Side-chain variants of a nanobody against a Streptomyces STAS domain-containing protein

The starting design was a 115-residue nanobody that sat against a largely helical patch of its target, a STAS domain-containing protein from Streptomyces, using all three CDRs and part of its framework.

Target sequence: MAEERMTDREQVGNLGKLTVVAAATDGIRVLSPAGEIDYTNAETLRQALDVTGITRPRIVVDLRQVTFMDSTGVNILIAAYQAVTAAEGWIRLAAPTQAVLRVLQLVGIDSFIACRPTLREALTP

Starting nanobody: QLQLVESGGGLVQAGGSMRLSCAASRNIANMLAGWHRQAPGKQRELVAKIDRSRTDYADSVKGRFTISRDNTKNTVYLQMNSLKVEDTAVYYCAAFDFDAVGVYWGQGTQVTVSS

The predicted pose of the binder on its target:
């Protein structure tokens, strides 16, 4: 399991129905939001994804515990992709729930941002 | 509404080169553009993408393929060098609109690499 290679876990956000936990493995920052992502709490996710001042950031967003995501959440992922790409890094999505996957596919974001069914696959080159 | 039309595909011998073009019906300079391919019996895969001047490639094509764009012609290119039989696929142009939040696809062009 990917969690067997994770080192430290740290809660980096908690607002409304959303918590965000950060961890690292092999130079990859793993962000694990849990709950619902909407306009009332999306700033917590945006801040966790902030790569200001980081060179070649490498991020996996583990979506397995996200039960709901609205357009605000999608826009935050798009903005993160743009910021990470501008910093010459990468961002990948892992393990979306069926509800979240349908939203990602509807907008077509998964055509350009790697979206893998498991965390292990998202961590693998 | 945006239309994307691929051209430049065909038959080429292994080791050869080919350039694909994707003509857009309007300005796509601020969009994320890319090339995908689908080989028989396989899932469609992203081959290369370009966002402004930043490019990224699938590992299987790094060093052999180059994506570029000419915003004055609303055209995206894929230069494919050192072609292998494994590169045989239908190649699709795609563009993602960050403002409207949506993806557009071309109809595809066949590339066949013979040994």
């Amino acid at each position: 399991m990917a969690e067997e290679r994770m080192t430290d876990r740290e809660q980096v956000g908690n607002l409304g129905k959303l918590t965000v936990v950060a961890a690292a493995t092999d130079g990859i920052r793993v962000l694990s939001p849990a709950g619902e992502i909407d306009y009332t709490n999306a700033e917590t996710l945006r801040q966790a994804l902030d790569v200001t001042g980081i060179t070649r950031p490498r991020i996996v967003v583990d979506l397995r515990q996200v039960t709901f995501m609205d357009s605000t959440g999608v826009n935050i992922l798009i903005a993160a992709y743009q910021a990470v790409t501008a910093a010459e890094g990468w961002i990948r999505l892992a393990a979306p729930t069926q509800a979240v996957l349908r939203v990602l596919q509807l907008v077509g974001i998964d055509s350009f941002i790697a979206c893998r069914p498991t965390l292990r696959e998202a961590l693998t080159p | 509404q945006l239309q994307l039309v691929e051209s430049g595909g065909g038959l080429v011998q292994a080791g050869g080169s080919m350039r694909l073009s994707c003509a857009a019906s309007r300005n796509i300079a601020n969009m994320l553009a890319g090339w995908h391919r689908q080989a028989p019996g396989k899932q469609r895969e992203l081959v290369a993408k370009i966002d402004r001047s930043r490019t990224d490639y699938a590992d299987s094509v790094k060093g052999r393929f180059t994506i570029s764009r000419d915003n004055t012609k609303n055209t995206v290119y894929l230069q494919m060098n050192s072609l292998k039989v494994e590169d045989t696929a239908v190649y699709y142009c795609a563009a993602f609109d960050f403002d409207a939040v949506g993806v557009y696809w071309g109809q595809g062009t066949q590339v066949t690499v013979s040994s």

Residues are numbered sequentially along each chain, not by an antibody scheme. The nanobody's L32, H36, L46, K49, A94 and F96 surrounded target F112, while F96, F98 and V101 of CDR3 covered target I78. Binder H36 hydrogen-bonded to the target backbone at S111, and R54 of CDR2 rested on target T85 and A86.

All structures and outcomes here were computed, and none was measured in a laboratory. Each variant was compared with its parent, the best design up to that point.

The CDR3 mutation V101L ranked lower than the starting design. Valine had touched target I78 and V107, whereas leucine kept only I78. Both are hydrophobic, so the difference probably lay in shape.

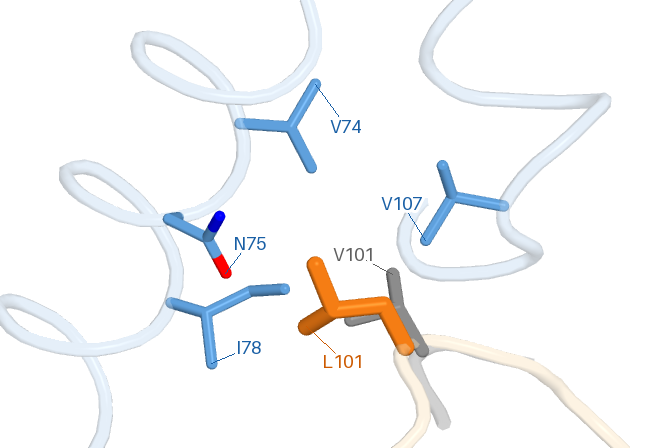
V101L beside target I78 and V107, with the old side chain in gray, the new one in orange and target residues in blue. These views use one predicted model apiece and draw its polar contacts as dashes; a bond that most other predictions lack is treated as absent in the text.

K49I, in CDR2, was predicted to diminish binding sharply. The lysine had lain against target F112 and hydrogen-bonded both to its backbone and to target Y81. An isoleucine side chain can form neither bond, which may be why the variant could not be placed reliably on the target.

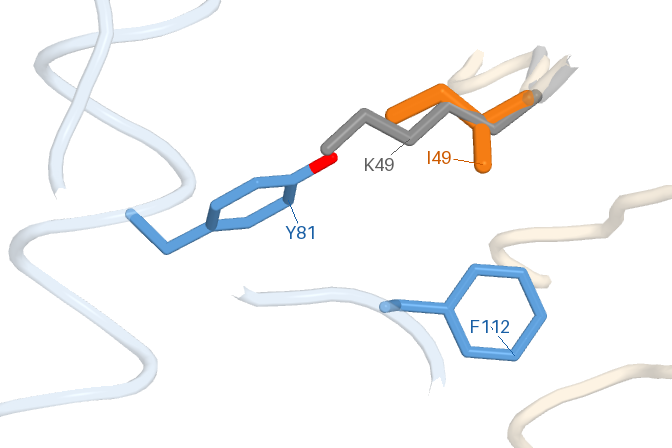
K49I laid onto the parent's pose, with target Y81 and F112.

With V101L/V103A, computed binding went down. In the parent, these CDR3 valines met target I78, V107 and G108. The variant's position was too uncertain to read contacts from, and since V101L had already ranked lower alone, the effect of the alanine remained unclear.

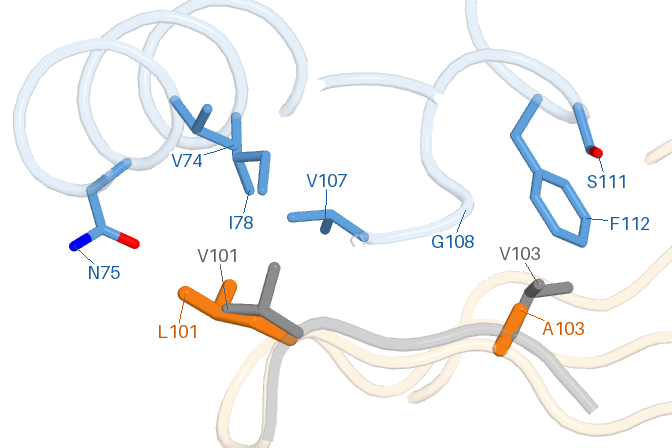
V101L/V103A near target I78, V107 and G108.

G34W/V103L ranked far lower and gave no dependable model of the complex. Binder G34, in CDR1, had only grazed target F112, and V103 had rested on target G108. Tryptophan may have crowded the space around F112, although its effect could not be separated from that of the leucine.

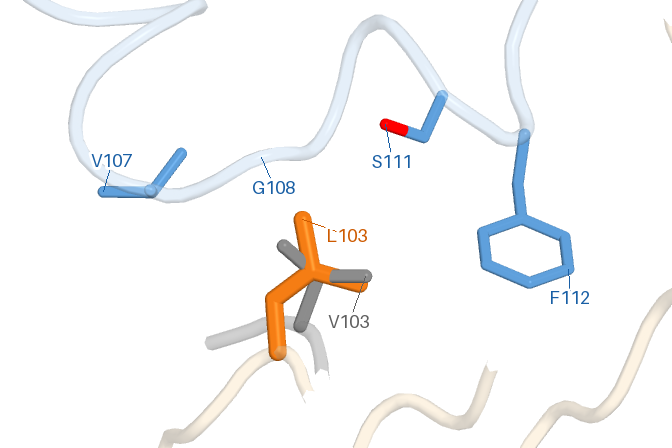
V103L of the double variant laid onto the parent's pose, with target V107, G108, S111 and F112.

The pair F96K/V103A was predicted to destabilize the complex severely, and no clear binding mode emerged. Binder F96 had spanned target I78, G108, I109 and F112, with V103 also on G108. Putting a charge into this nonpolar patch was a plausible cause, though the lysine was not tested alone.

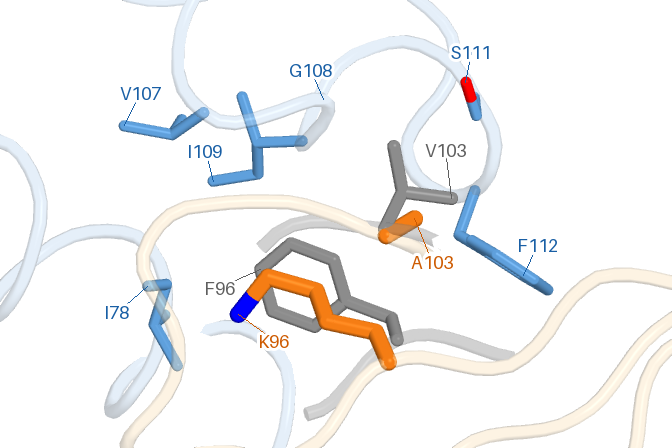
F96K/V103A overlaid on the parent's pose, with target I78, G108, I109 and F112.

Computed binding fell steeply with L32D in CDR1. Leucine had packed against the rings of target Y81 and F112. Aspartate is shorter and costly to remove from water, so it probably suited these aromatic neighbors poorly, and the variant's placement was unresolved.

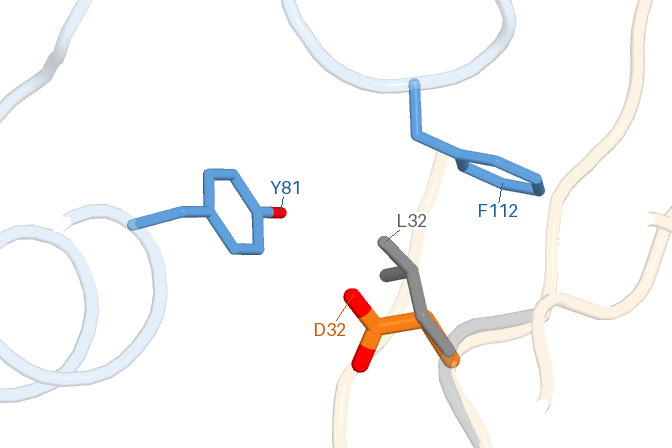
L32D superimposed on the parent's pose beside target Y81 and F112.

F98N ranked far below the parent. The CDR3 phenylalanine had lain along a target helix, across I78, Y81 and Q82. The variant yielded no trustworthy arrangement, suggesting that a small polar amide could not replace the ring's broad hydrophobic face.

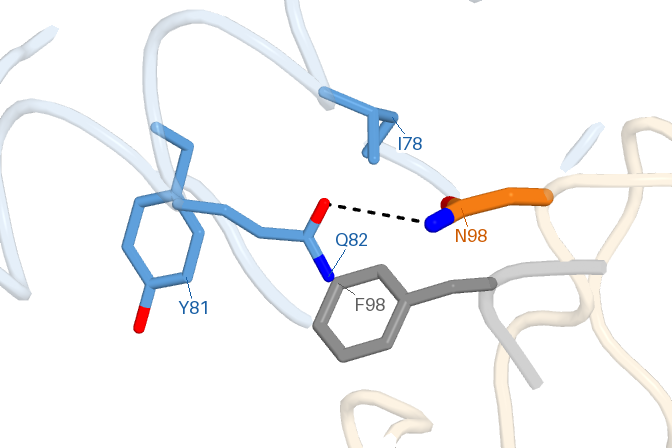
F98N with target I78, Y81 and Q82.

V101F was predicted to diminish binding. The ring kept valine's contact with target I78 but exchanged target V107 for the polar N75. As with leucine, a larger side chain at this position had lost touch with V107.

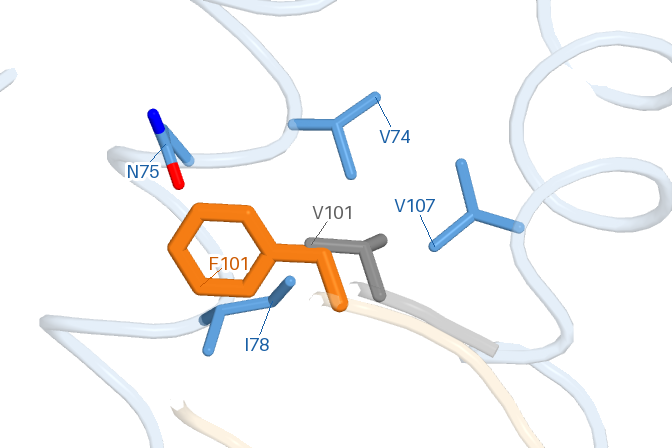
V101F among target V74, N75, I78 and V107.

For V101Y, computed binding went down sharply. Valine had fitted against target I78 and V107, but the tyrosine variant could not be positioned with confidence. Leucine, phenylalanine and tyrosine together suggested a site suited to a compact residue, with the hydroxyl perhaps adding a further penalty.

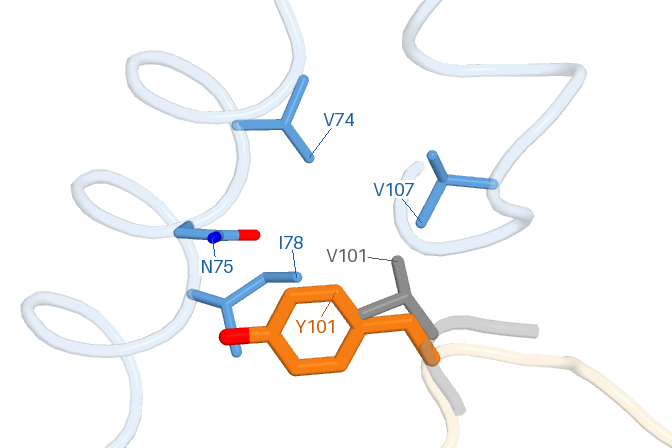
V101Y with target V74, N75, I78 and V107.

A33V, in CDR1, was predicted to boost binding. Alanine and valine each made only glancing contact with target F112, so the contacts did not explain the gain. The β-branched valine may have steadied the backbone next to binder L32. This variant became the parent.

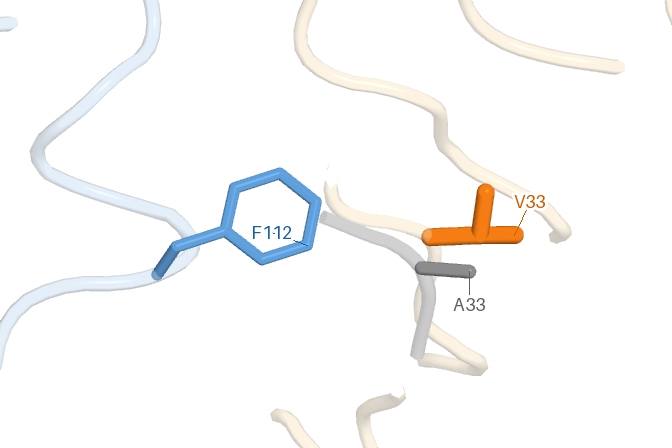
A33V and target F112.

Adding G102Y to CDR3 gave a variant that ranked lower. Like glycine, the tyrosine merely brushed target V107, and binder F96 lost its contact with target G108. Replacing a flexible glycine may have shifted the loop without adding useful packing.

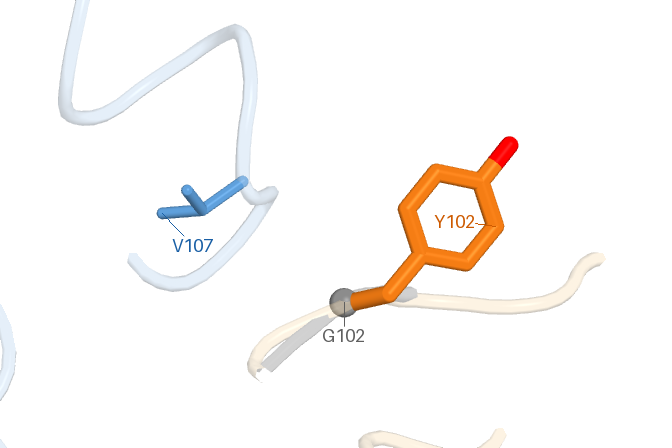
G102Y next to target V107.

L32I was predicted to destabilize the complex. Isoleucine still met target Y81 and F112, but the framework residue W105 no longer rested on target S111. Moving the side chain's branch point may have altered how the whole nanobody was seated.

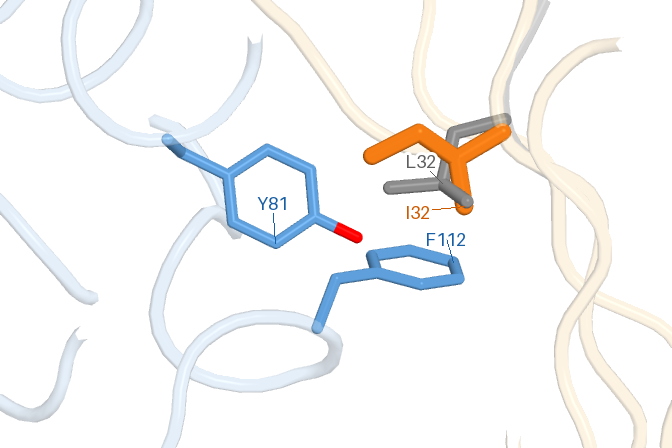
L32I with target Y81 and F112.

With D51L in CDR2, computed binding went up. Aspartate had made no consistent contact, whereas leucine lay against target Y81 and T85, and binder R54 gained a contact with target E88. A nonpolar side chain apparently suited the tyrosine ring and threonine methyl group better than a carboxylate did. D51L joined A33V in the parent.

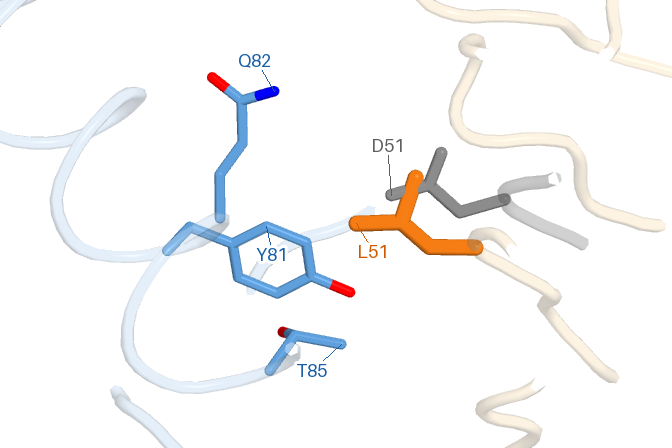
D51L beside target Y81, Q82 and T85.

L32Y ranked much lower, with no well-defined binding mode. Tyrosine was probably too bulky for the space leucine had filled against target Y81 and F112. Taken with aspartate and isoleucine, it suggested that this position was sensitive to size, charge and shape.

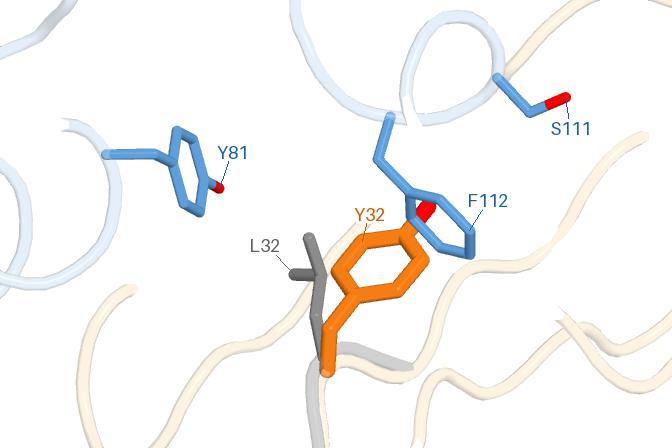
L32Y laid onto the parent's pose, with target Y81, S111 and F112.

G102Y/V103A was predicted to stabilize the complex. Alanine kept valine's contact with target G108 and added a main-chain hydrogen bond to the backbone of target V107. The tyrosine only skimmed target L106 and V107, while binder V101 regained a contact with target I78 that the parent lacked.

A smaller residue at position 103 may have let the backbones approach. However, V103A was never tested alone, and G102Y had ranked lower in a different parent, so the gain could be assigned only to the pair. Both mutations were carried forward.

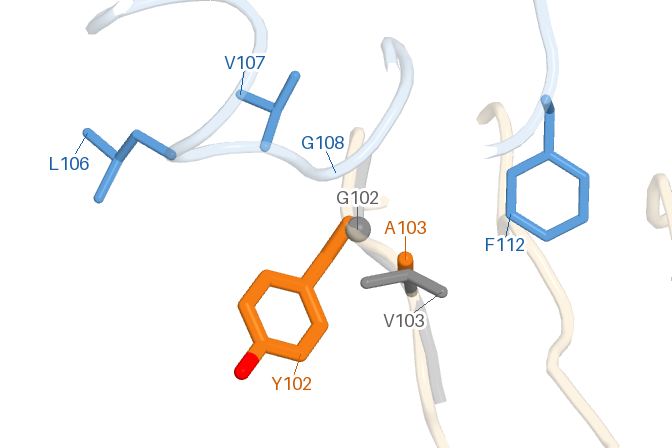
G102Y/V103A with target L106, V107, G108 and F112.

L51P sent computed binding far down, and the model of the complex became unreliable. Proline removed the leucine side chain that had covered target Y81 and T85. It also restricts the backbone and lacks an amide hydrogen, so it may have distorted CDR2.

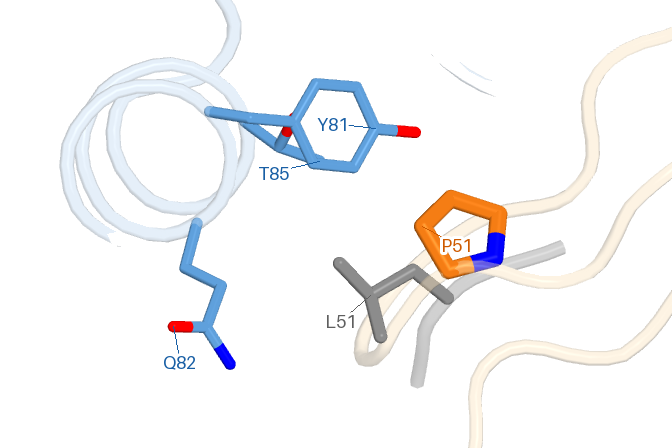
L51P near target Y81, Q82 and T85.

A29R/A100L, which altered CDR1 and CDR3, ranked lower. Neither position had a lasting contact with the target before or after mutation, so the interface offered no explanation and neither change could be singled out.

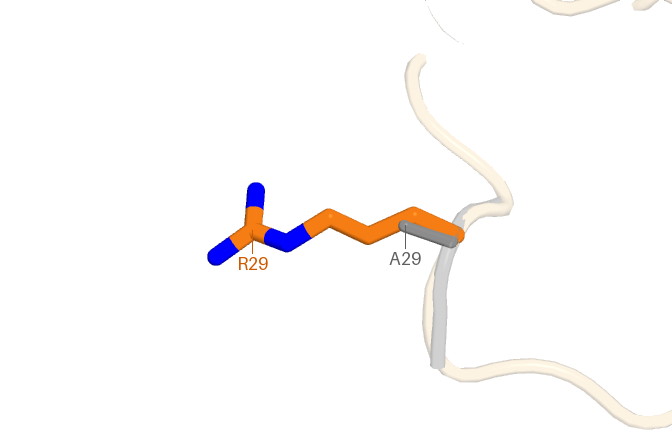
A29R, with no target residue near enough to be drawn.

G34D/L51R was predicted to diminish binding greatly, and the variant had no convincing placement. Charges replaced both the glycine bordering target F112 and the leucine on target Y81 and T85. Either could have been unfavorable in such largely nonpolar surroundings.

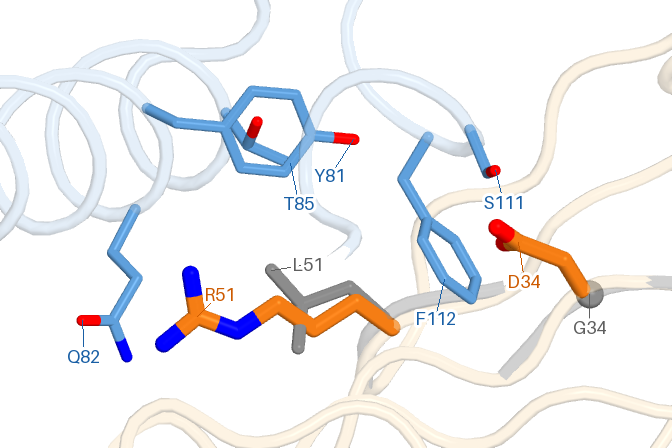
G34D/L51R overlaid on the parent's pose, with target Y81, T85 and F112.

On its own, L51R ranked far lower. Arginine gave up leucine's packing against target Y81 and T85 and scarcely reached Q82. Binder R54 lost its contact with target E88 and its hydrogen bond to the backbone of G89, and binder F96 parted from target G108. L51R was thus sufficient for a large predicted loss, leaving the effect of G34D unknown.

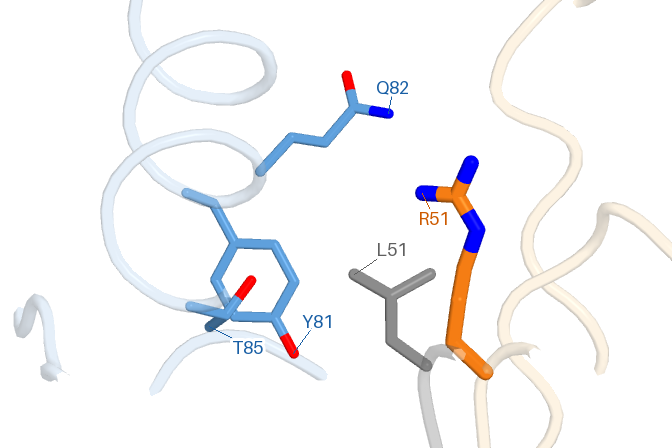
L51R with target Y81, Q82 and T85.

The best design overall carried A33V/D51L/G102Y/V103A. It ranked far higher than the starting design, and its interface was predicted with confidence.

Final nanobody: QLQLVESGGGLVQAGGSMRLSCAASRNIANMLVGWHRQAPGKQRELVAKILRSRTDYADSVKGRFTISRDNTKNTVYLQMNSLKVEDTAVYYCAAFDFDAVYAYWGQGTQVTVSS

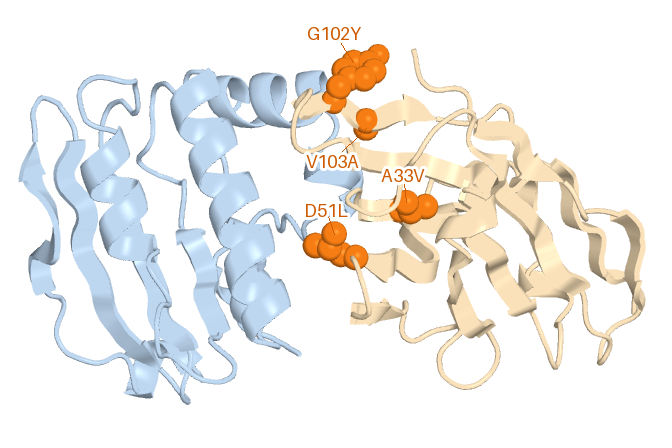
The final complex, with the target in pale blue, the nanobody in pale orange and side chains that differ from the start as orange spheres.

Against this target, the predictions favored closely fitted hydrophobic side chains over target I78, Y81 and F112. On the binder, that meant leucine at 32 against the aromatic rings, leucine at 51 on target Y81 and T85, phenylalanines at 96 and 98, and a compact valine at 101. Valine at 33 also ranked higher, as did tyrosine at 102 when paired with alanine at 103. Binder A94 and W105 contributed packing on target F112 and S111, respectively, but were never varied.

Hydrogen bonds completed the favored interface, running from binder K49 to target Y81 and the F112 backbone, and from binder H36, R54 and A103 to the target's main chain. Of these residues, only K49 was probed by a single mutation, and lysine was strongly preferred to isoleucine.

The predictions argued against charge at binder positions 32 and 51, isoleucine or tyrosine at 32, proline at 51, a small polar residue at 98 and larger residues at 101. They also favored keeping glycine at 34 and avoiding lysine at 96, although that evidence came only from paired mutations.